# Designing a minibinder against FlgN

The starting design was a 67-residue minibinder directed at the flagellar protein FlgN from Planctomycetota.

Target sequence: MNIWFDELIETFDRLLATYRELLETAKIKYHCLVSGHIAELEMLIYREKNQVEIAQLLEEKRQNIVNHYCQFYDIQEKNITVTSLISKIDNICREKICSCLDNLKHVIKELQEINQTNMTLIHYSLEITEDVMKIFCPSAYQYPVYQHTGKKQDNKFPKIFIDTEM

Starting binder: MEIEFLKRILLLLELRMEELLPKEALAKRAADDDGEDVDFKEIKKEIQENRKEIEKVKKQIREIEKK

The two are predicted to dock like this:
Amino acid sequence: MNIWFDELIETFDRLLATYRELLETAKIKYHCLVSGHIAELEMLIYREKNQVEIAQLLEEKRQNIVNHYCQFYDIQEKNITVTSLISKIDNICREKICSCLDNLKHVIKELQEINQTNMTLIHYSLEITEDVMKIFCPSAYQYPVYQHTGKKQDNKFPKIFIDTEM
Amino acid sequence: MEIEFLKRILLLLELRMEELLPKEALAKRAADDDGEDVDFKEIKKEIQENRKEIEKVKKQIREIEKK
């Protein structure tokens, strides 16, 4: 009985489901950032923290499965990976594991792309919020206004700030 | 009102943390799956700096509320 491979496949399936949930959360976050839906953004932080924690636990479980397999069969190669492990094993389940890995790579690539976009949006939102705060609340900032220029007046405010300035 | 700006900054910094943490996990996974040599030092530095910014903003909010 290949209990190690059954457990590994199950863990990959759960990882794939979790990364797909993370991808959906990231797409919603993108829309909320663009549209300025602050209350939904607050909920997404909590949701995403939970999803990331689940993914981290599953990655630890996967590593433990691989480590226990290597320990049981006295495999002492350094830098052992799932890809390396599959290539060494007589493998009824090899096709399933390879399919899981391909699906994970696809979802991860999509997640990395939207993560980069969201990082850029958050960066610009932070810069503009800080710049506007310096203009309206100069006593709250400990630096003198070294960049007091009309050039800051030329910058567009992000929608998230303007829509919630009430 | 400065506290509203600070709360907005705090929200954005927490959102940035939720982008940085998956970035680290995904990089670790690529290293584990394909044996790629991934330099985690820069990602961990970004995470640490973001945490410091969060604590700084939280302290500023507490000082205004203590008023």
């Amino acid at each position: 009985m290949n209990i190690w491979f059954d457990e590994l496949i199950e863990t990959f399936d759960r990882l794939l489901a979790t990364y797909r949930e993370l991808l959906e959360t990231a797409k919603i976050k993108y829309h909320c950032l663009v549209s300025g839906h602050i209350a939904e953004l607050e909920m997404l932080i909590y949701r995403e923290k939970n999803q990331v924690e689940i993914a981290q636990l599953l990655e630890e479980k996967r590593q433990n499965i691989v480590n226990h397999y290597c320990q049981f069969y006295d495999i002492q190669e350094k830098n052992i990976t799932v890809t390396s492990l599959i290539s060494k094993i007589d493998n009824i389940c090899r096709e399933k594991i390879c399919s899981c890995l391909d699906n994970l790579k696809h979802v991860i690539k999509e997640l990395q792309e939207i993560n980069q976009t969201n990082m850029t949006l958050i960066h610009y939102s932070l810069e503009i919020t800080e710049d506007v705060m310096k203009i309206f609340c100069p006593s709250a900032y400990q630096y003198p206004v070294y960049q007091h220029t009309g050039k800051k007046q030329d910058n567009k405010f992000p929608k998230i700030f303007i829509d919630t300035e009430m | 009102m400065e506290i509203e700006f600070l709360k907005r900054i705090l929200l954005l910094l927490e959102l940035r943390m939720e982008e940085l943490l998956p970035k680290e996990a995904l990089a670790k996974r690529a290293a584990d799956d394909d044996g790629e040599d991934v330099d985690f030092k820069e990602i961990k530095k970004e995470i640490q700096e973001n945490r410091k910014e969060i604590e700084k903003v939280k302290k500023q909010i507490r000082e205004i509320e203590k008023k």

The binder's first helix lay along a largely helical target surface, while its second made no steady contact. At one end, binder Phe5 rested on target Val132, Met133, Phe136 and Cys137. Binder leucines 11, 12 and 15 covered a nonpolar stretch including target Ile38, Leu41, Ile45 and Leu126. Farther along, binder Glu19, Arg29 and Asp32 formed salt bridges with target Lys29, Glu59 and Arg62, respectively.

Every structure and every gain, loss or tie described here was computed rather than measured. Each step modified the best design so far, called the reference. Substitutions lay in the binder's first helix unless noted.

## Step 1: Arg8 to Phe, Glu18 to Val, Leu26 to Ala, Arg29 to Phe

With these four substitutions, predicted affinity roughly matched the reference. Binder Phe29 exchanged the salt bridge to target Glu59 for packing on target Leu101, Leu104 and Ile108, and Phe8 stayed against target Ile38 and Thr129. Val18 removed a like-charge pairing with target Glu48, but Ala26 reached only target Gln112, losing leucine's nonpolar contacts. Gains and losses may have cancelled.

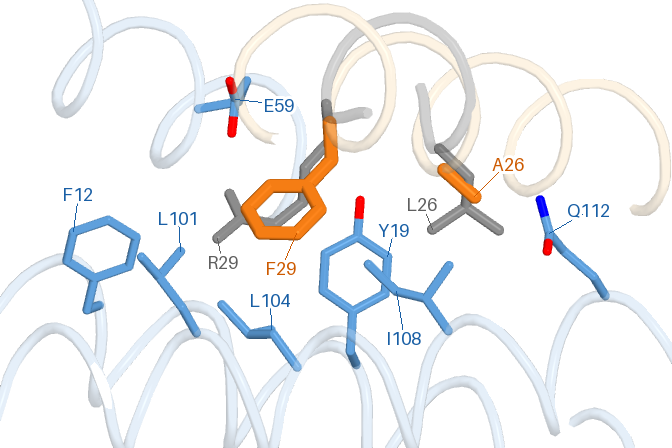
Arg29 to Phe and Leu26 to Ala near target Glu59, Leu104 and Ile108, with old side chains gray, new ones orange and target residues blue. Throughout, dashed lines are the polar contacts of just the one model drawn; some don't hold up in repeat predictions, and the text doesn't count them.

## Step 2: Arg29 to Glu

Bearing Arg29 to Glu, the binder was predicted to bind less strongly. Arginine had paired with target Glu59 and packed on target Phe12, Leu104 and Ile108, whereas glutamate held no lasting contact. A shorter, negative side chain probably suited neither the nearby acid nor the nonpolar patch.

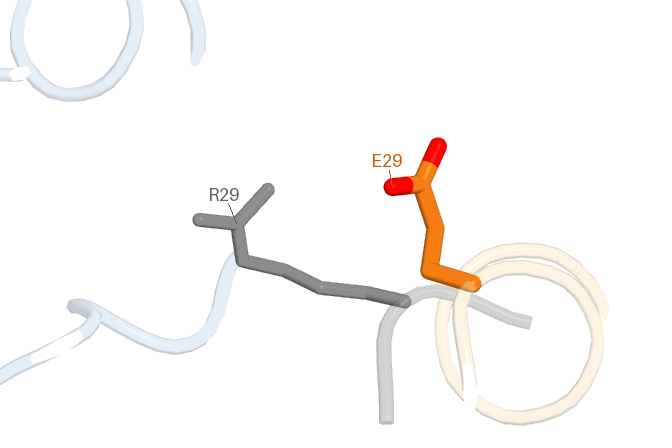
Arg29 to Glu, with the old binder laid onto the new pose and no target residue near enough to draw.

## Step 3: Arg8 to Glu, Arg16 to His, Ala31 to Leu, Asp32 to Tyr

This variant seemed, in the model, to bind less strongly than the reference. Binder Glu8 kept target Thr129 but lost Ile38, and Tyr32 gave up aspartate's links to target Arg62 and Gln63. His16 added a hydrogen bond to target His123, while Leu31 found no steady partner. The pose also shifted, so the loss could not be assigned to one substitution.

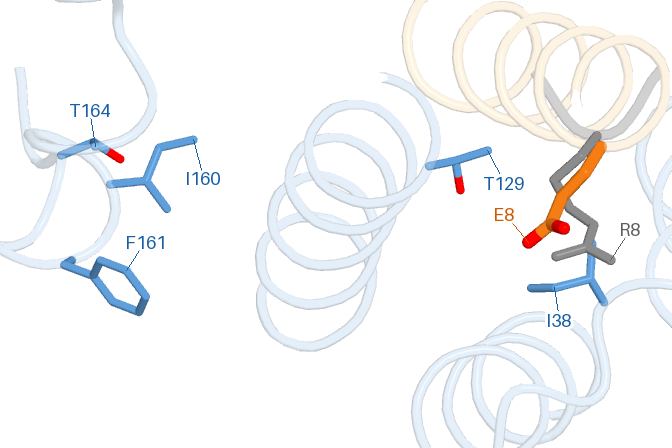
Arg8 to Glu near target Ile38, Thr129 and Thr164.

## Step 4: Leu6 to Tyr, Leu15 to Met, Asp33 to Tyr

Together, these substitutions neither clearly helped nor hurt predicted binding. Binder Asp33 had hydrogen-bonded to target Thr83; Tyr33 added packing on target Val82, Leu101 and Leu104 and a hydrogen bond to Glu59. Tyr6 and Met15 largely kept their predecessors' nonpolar partners. Binder Glu19 meanwhile lost target Asn115 and Asn118, perhaps offsetting the extra packing.

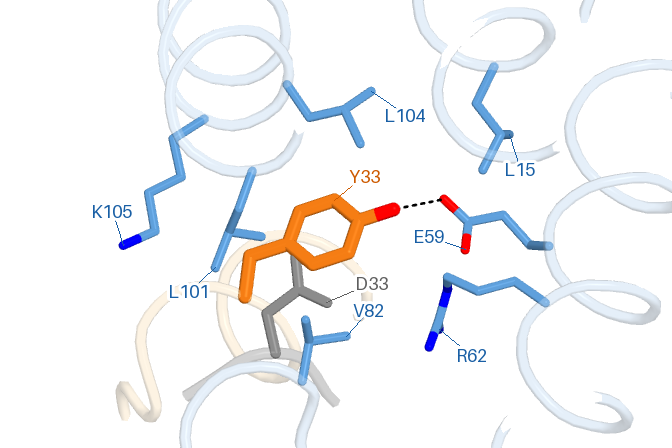
Asp33 to Tyr near target Glu59, Val82, Leu101 and Leu104.

## Step 5: Phe5 to Leu, Glu18 to Val, Glu19 to Ser

For this variant, computed affinity stayed close to the reference. Binder Leu5 kept target Val132 and Met133 but lost Phe136 and Cys137. Ser19 replaced the salt bridge to target Lys29 with a hydrogen bond and, along with Val18, removed negative charge beside target Glu48. Less repulsion may have balanced less packing.

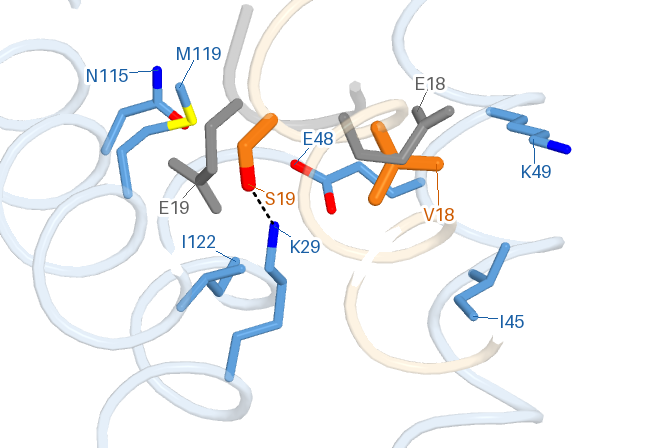
Glu19 to Ser and Glu18 to Val near target Lys29, Glu48 and Asn115.

## Step 6: Leu13 to Arg, Arg29 to Phe, Lys56 to Leu

Carrying these substitutions, the binder was predicted to bind more strongly, and it became the reference. Binder Arg13 preserved packing on target Leu126 and added a salt bridge to Glu130, using both its hydrocarbon stem and its charged tip. Phe29 lay on target Leu104 and Ile108, without arginine's attraction to Glu59 or repulsion from Arg62. Position 56, in the second helix, remained out of contact. The credit belonged to the set as a whole.

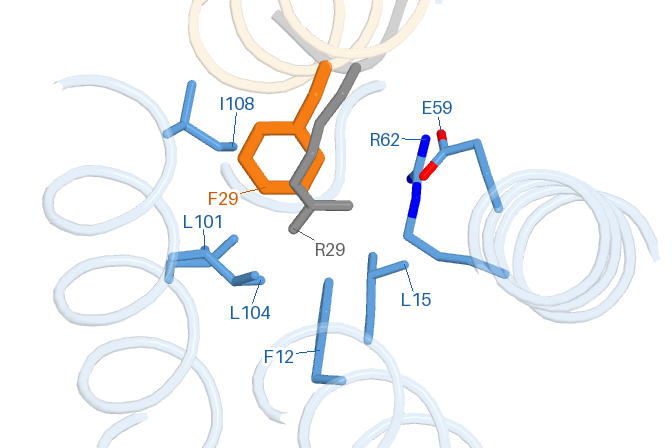
Arg29 to Phe near target Glu59, Arg62, Leu104 and Ile108.

## Step 7: Glu2 to Arg, Phe5 to Met, Glu14 to Ile, Phe29 to Ile

This variant appeared in the calculation to bind far less strongly than the reference. Binder Arg2 only grazed the target, and Met5 lost target Phe136, Cys137 and Met166. Ile14 settled against target Ile45, while Ile29 kept target Ile108 but exchanged Leu104 for Tyr19 and Glu59. The pose shifted, possibly because both ends of the helix changed at once.

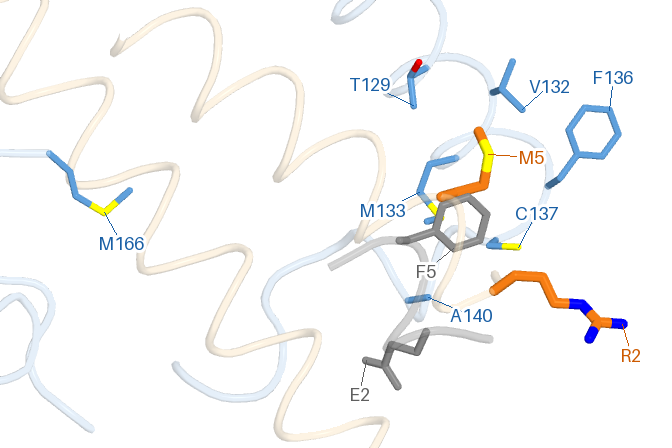
Phe5 to Met and Glu2 to Arg near target Met133, Phe136 and Cys137.

## Step 8: Phe5 to Tyr, Leu12 to Val, Lys23 to Arg

In combination, these substitutions hurt predicted binding. Binder Tyr5 kept most of phenylalanine's partners but lost target Phe136. Val12 retained target Ser125 and Leu126 and added Ile122, and Arg23 rested on target Asn115, which lysine had only brushed. The contacts gave no clear explanation, although a hydroxyl in a nonpolar site or valine's weaker helix preference might have contributed.

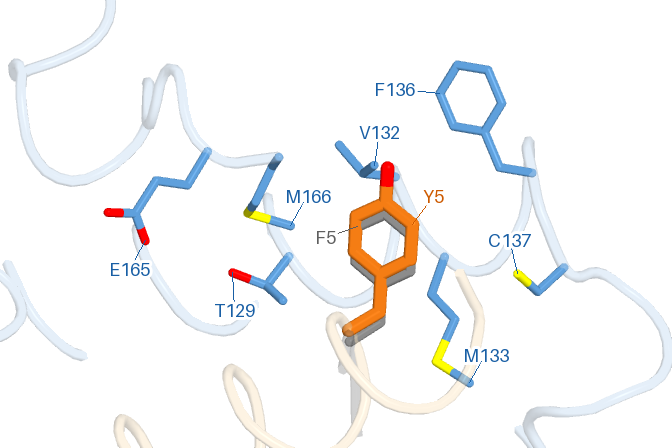
Phe5 to Tyr near target Val132, Met133, Phe136 and Cys137.

## Step 9: Pro22 to Val

With Pro22 to Val on the binder, predicted affinity increased, and the variant became the reference. Proline had touched target Val52, whereas valine packed on target Glu48, Leu111 and Asn115. Binder Leu12 and Leu15 also gained contact with target Ile122. Proline lacks the backbone NH needed for helical hydrogen bonding, so replacing it may have steadied the helix as well as improving the fit.

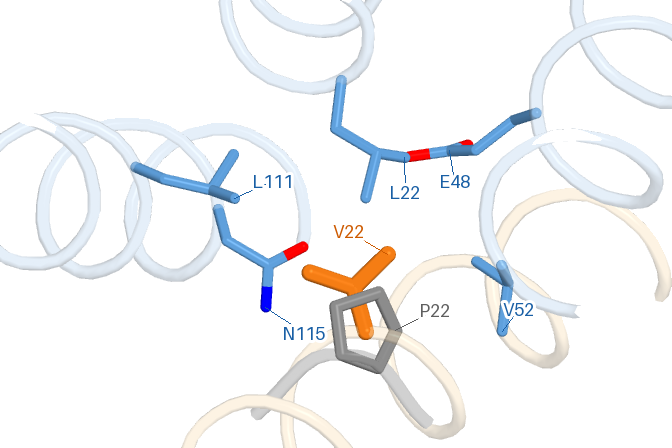
Pro22 to Val near target Glu48, Val52, Leu111 and Asn115.

## Step 10: Leu6 to Glu, Arg16 to Lys, Leu26 to Ile

Bearing these substitutions, the binder had about the same predicted strength. Binder Glu6 still touched target Met133, and Lys16, like arginine, only skimmed target Ile122. Ile26 lost target Tyr19 but kept Ile108, Leu111 and Gln112. Most packing survived, which plausibly explained the tie.

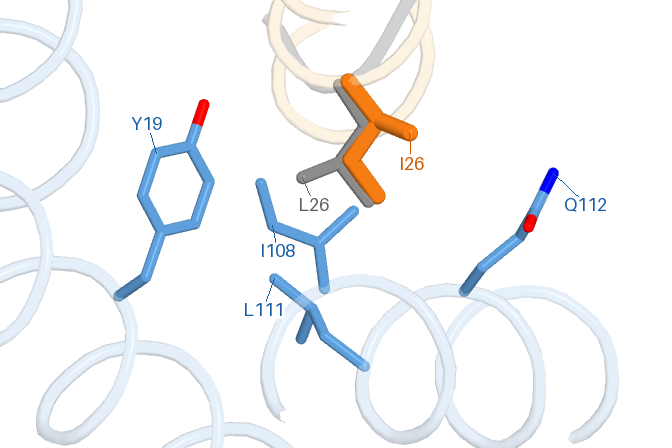
Leu26 to Ile near target Tyr19, Ile108, Leu111 and Gln112.

## Step 11: Glu2 to Ile

The Glu2 to Ile variant seemed, by prediction, to bind about as strongly as the reference. Glutamate had rested on target Cys137 and Ala140, and isoleucine rested on Met133 and Cys137. This position at the tip of the helix was perhaps too peripheral to reward a nonpolar side chain.

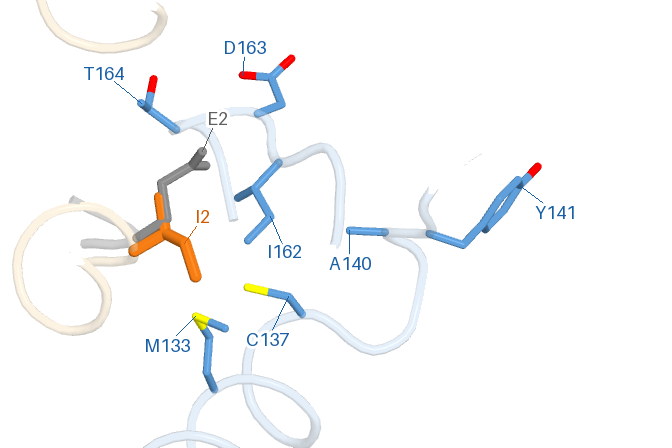
Glu2 to Ile near target Met133, Cys137 and Ala140.

## Step 12: Arg8 to Phe, Glu19 to Ser, Asp33 to Glu, Ile64 to Val

These four substitutions helped predicted binding and were carried forward as the new reference. Binder Phe8 packed on target Ile38 and Thr129, giving up arginine's hydrogen bonds. Ser19 hydrogen-bonded to target Lys29 and Asn115, sacrificing a salt bridge but removing a charge near target Glu48. Glu33 left target Glu59 and Arg62 for Thr81 and the backbone of Val82. Position 64, in the second helix, stayed clear of the target.

Relief of repulsion at two sites was a plausible reason. However, Phe8 and Ser19 had each appeared in an earlier tie, and no substitution here was tested alone.

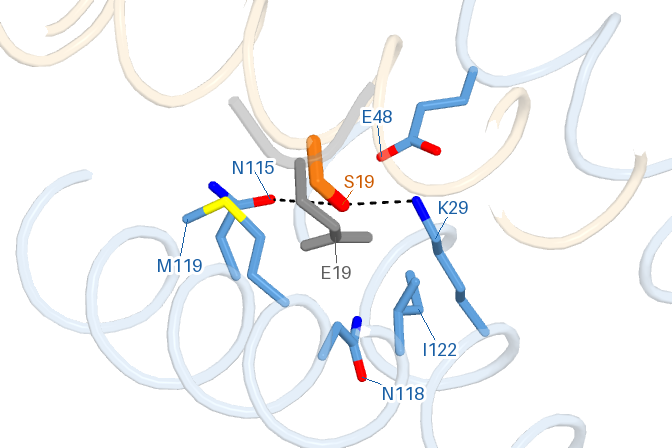
Glu19 to Ser near target Lys29, Glu48, Asn115 and Met119.

## Step 13: Ile9 to Met, Leu20 to Val, Lys23 to Arg

For this trio, modelled affinity roughly equalled the reference. Binder Met9 kept target Thr129 and Glu130, and Arg23 kept target Met119, from which the shorter Val20 drew back. These conservative exchanges left the interface chemistry much as it had been.

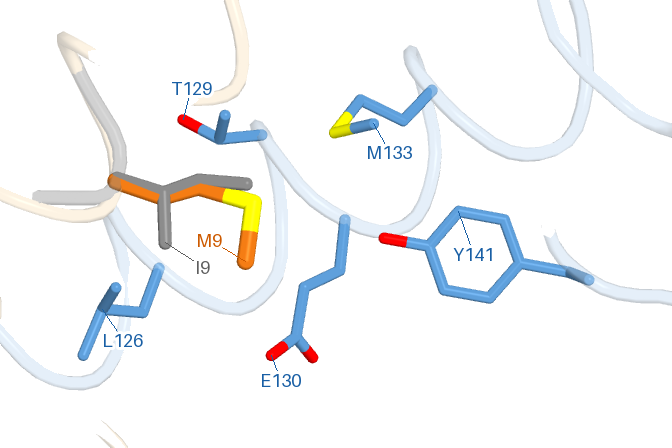
Ile9 to Met near target Thr129 and Glu130.

## Step 14: Leu21 to His, Ala25 to Ile, Leu26 to Gly

With these substitutions, the binder was expected to bind with little change in strength. Binder Gly26 surrendered leucine's packing on target Tyr19, Ile108, Leu111 and Gln112. Positions 21 and 25 had made only glancing contact, but His21 now met target Val52, and Ile25 met target Tyr19, Val52 and Gln56. The larger neighbors may have compensated for the missing side chain.

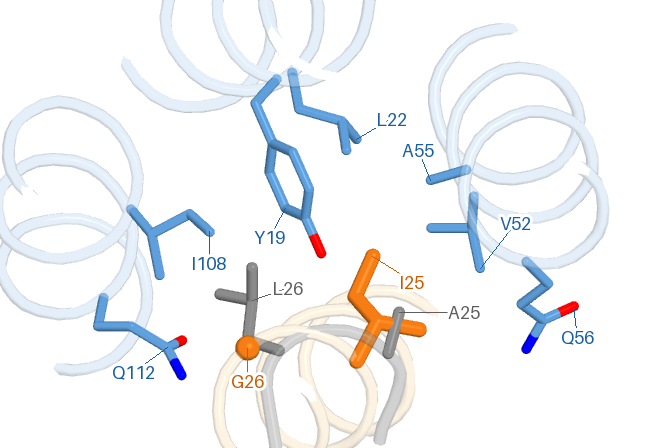
Leu26 to Gly and Ala25 to Ile near target Tyr19, Val52, Gln56 and Ile108.

## Step 15: Val22 to Ile

The Val22 to Ile variant appeared, computationally, to bind about as strongly as the reference. Isoleucine kept target Val52, Leu111 and Asn115 and added target Leu22 and Glu48. The site evidently had room for another carbon, but valine may already have supplied the useful packing.

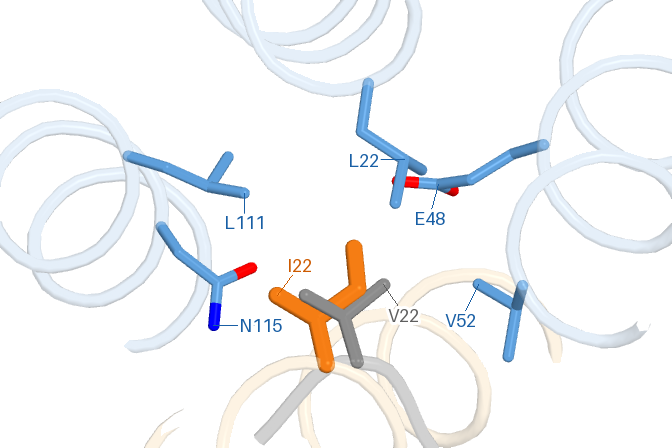
Val22 to Ile near target Leu22, Val52 and Leu111.

## Step 16: Leu15 to Glu

Leu15 to Glu made little difference to predicted binding. Glutamate preserved packing on target Lys29, Leu41 and Ile45, and it formed a salt bridge with that lysine. It also brought negative charge near target Glu48, so attraction and repulsion may have cancelled.

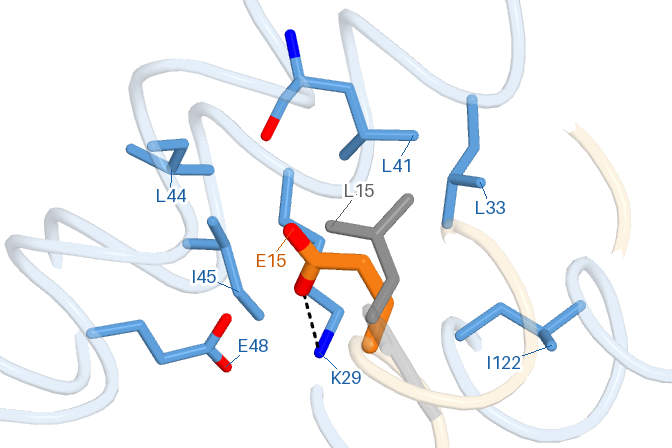
Leu15 to Glu near target Lys29, Leu41, Ile45 and Glu48.

## Step 17: Glu14 to Arg

With Glu14 to Arg on the binder, computed affinity remained about level. Both side chains lay on target Ile45, and arginine added a hydrogen bond to target Tyr46. Tolerance of a charge reversal suggested that charge mattered little here.

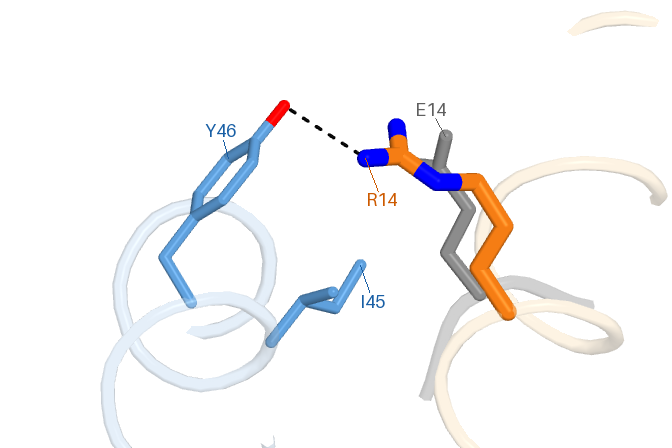
Glu14 to Arg near target Ile45 and Tyr46.

## Step 18: Asp32 to His

Bearing Asp32 to His, the binder was predicted to bind with similar strength. Histidine lost the salt bridge to target Arg62, kept a hydrogen bond to Gln63 and added one to Glu59. One polar arrangement apparently stood in for another.

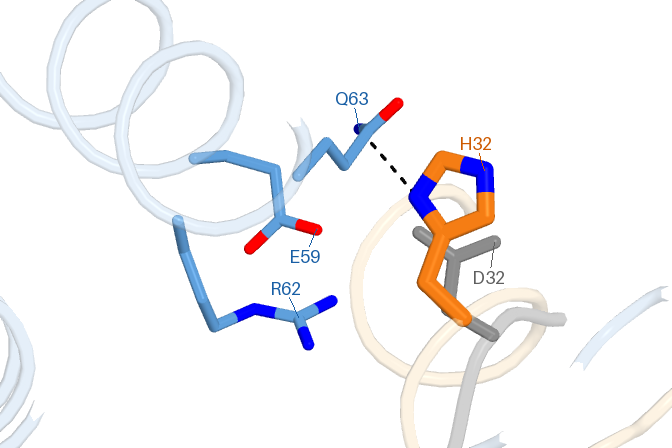
Asp32 to His near target Glu59, Arg62 and Gln63.

## Step 19: Phe5 to Leu, Arg13 to Ser, Leu15 to Met

This variant seemed, in the model, to bind about as strongly as the reference. Binder Leu5 lost target Cys137, and Ser13 lost the salt bridge to target Glu130 along with most contact with Leu126. Met15 kept leucine's partners and added target Ile122. Either that packing compensated, or the lost contacts had contributed little.

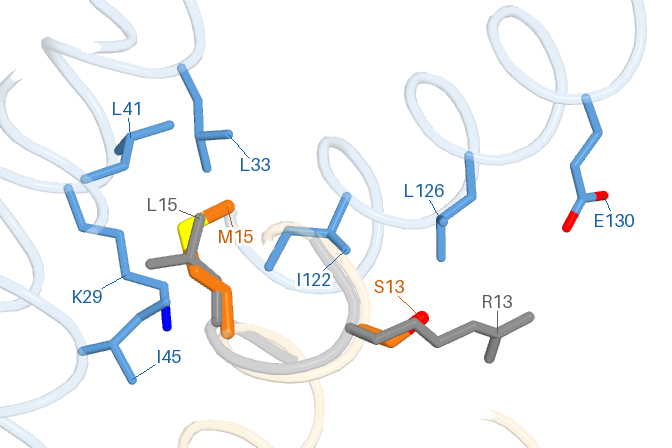
Leu15 to Met and Arg13 to Ser near target Ile122, Leu126 and Glu130.

## The final design

The best design was the one from step 12, which also retained the substitutions of steps 6 and 9. It was predicted to bind far more strongly than the start, with a confidently modelled interface.

Final binder: MEIEFLKFILLLRELRMESLLVKEALAKFAADEDGEDVDFKEIKKEIQENRKEIELVKKQIREVEKK

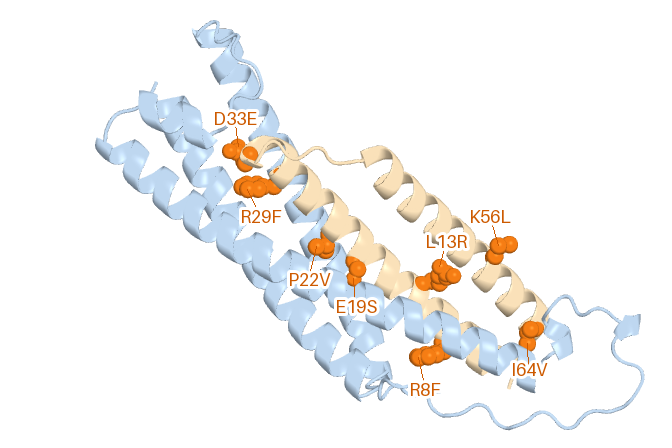
The final complex, with the target pale blue, the binder pale orange and side chains that differ from the start as orange spheres.

## What the target wants from a binder

The predictions favored a long helix with a mostly nonpolar contact face. Binder Phe5, Phe8, Leu11, Leu12 and Leu15 covered the surface running from target Met133 past Ile38 and Leu126 to Ile45. Position 22, facing target Leu111, gave the only gain traced to a single substitution: valine beat proline, and isoleucine did about as well as valine. Binder Leu26 and Phe29 covered target Ile108 and its neighbors, although smaller residues at 26 were tolerated alongside other changes.

Among polar positions, the favored sets placed binder Ser19 by target Lys29 and Asn115, Arg13 by target Glu130, and Glu33 against the backbone of target Val82, though their individual worth remained uncertain. Binder position 32 accepted aspartate or histidine as a hydrogen-bonding partner for target Gln63, and positions 2, 14 and 15 also allowed some variety.

The predictions most clearly disfavored proline at binder position 22 and glutamate at 29. More tentatively, they argued against crowding acids near target Glu48 and Glu59, and against combinations that displaced the helix. Extra contacts alone often brought no predicted gain.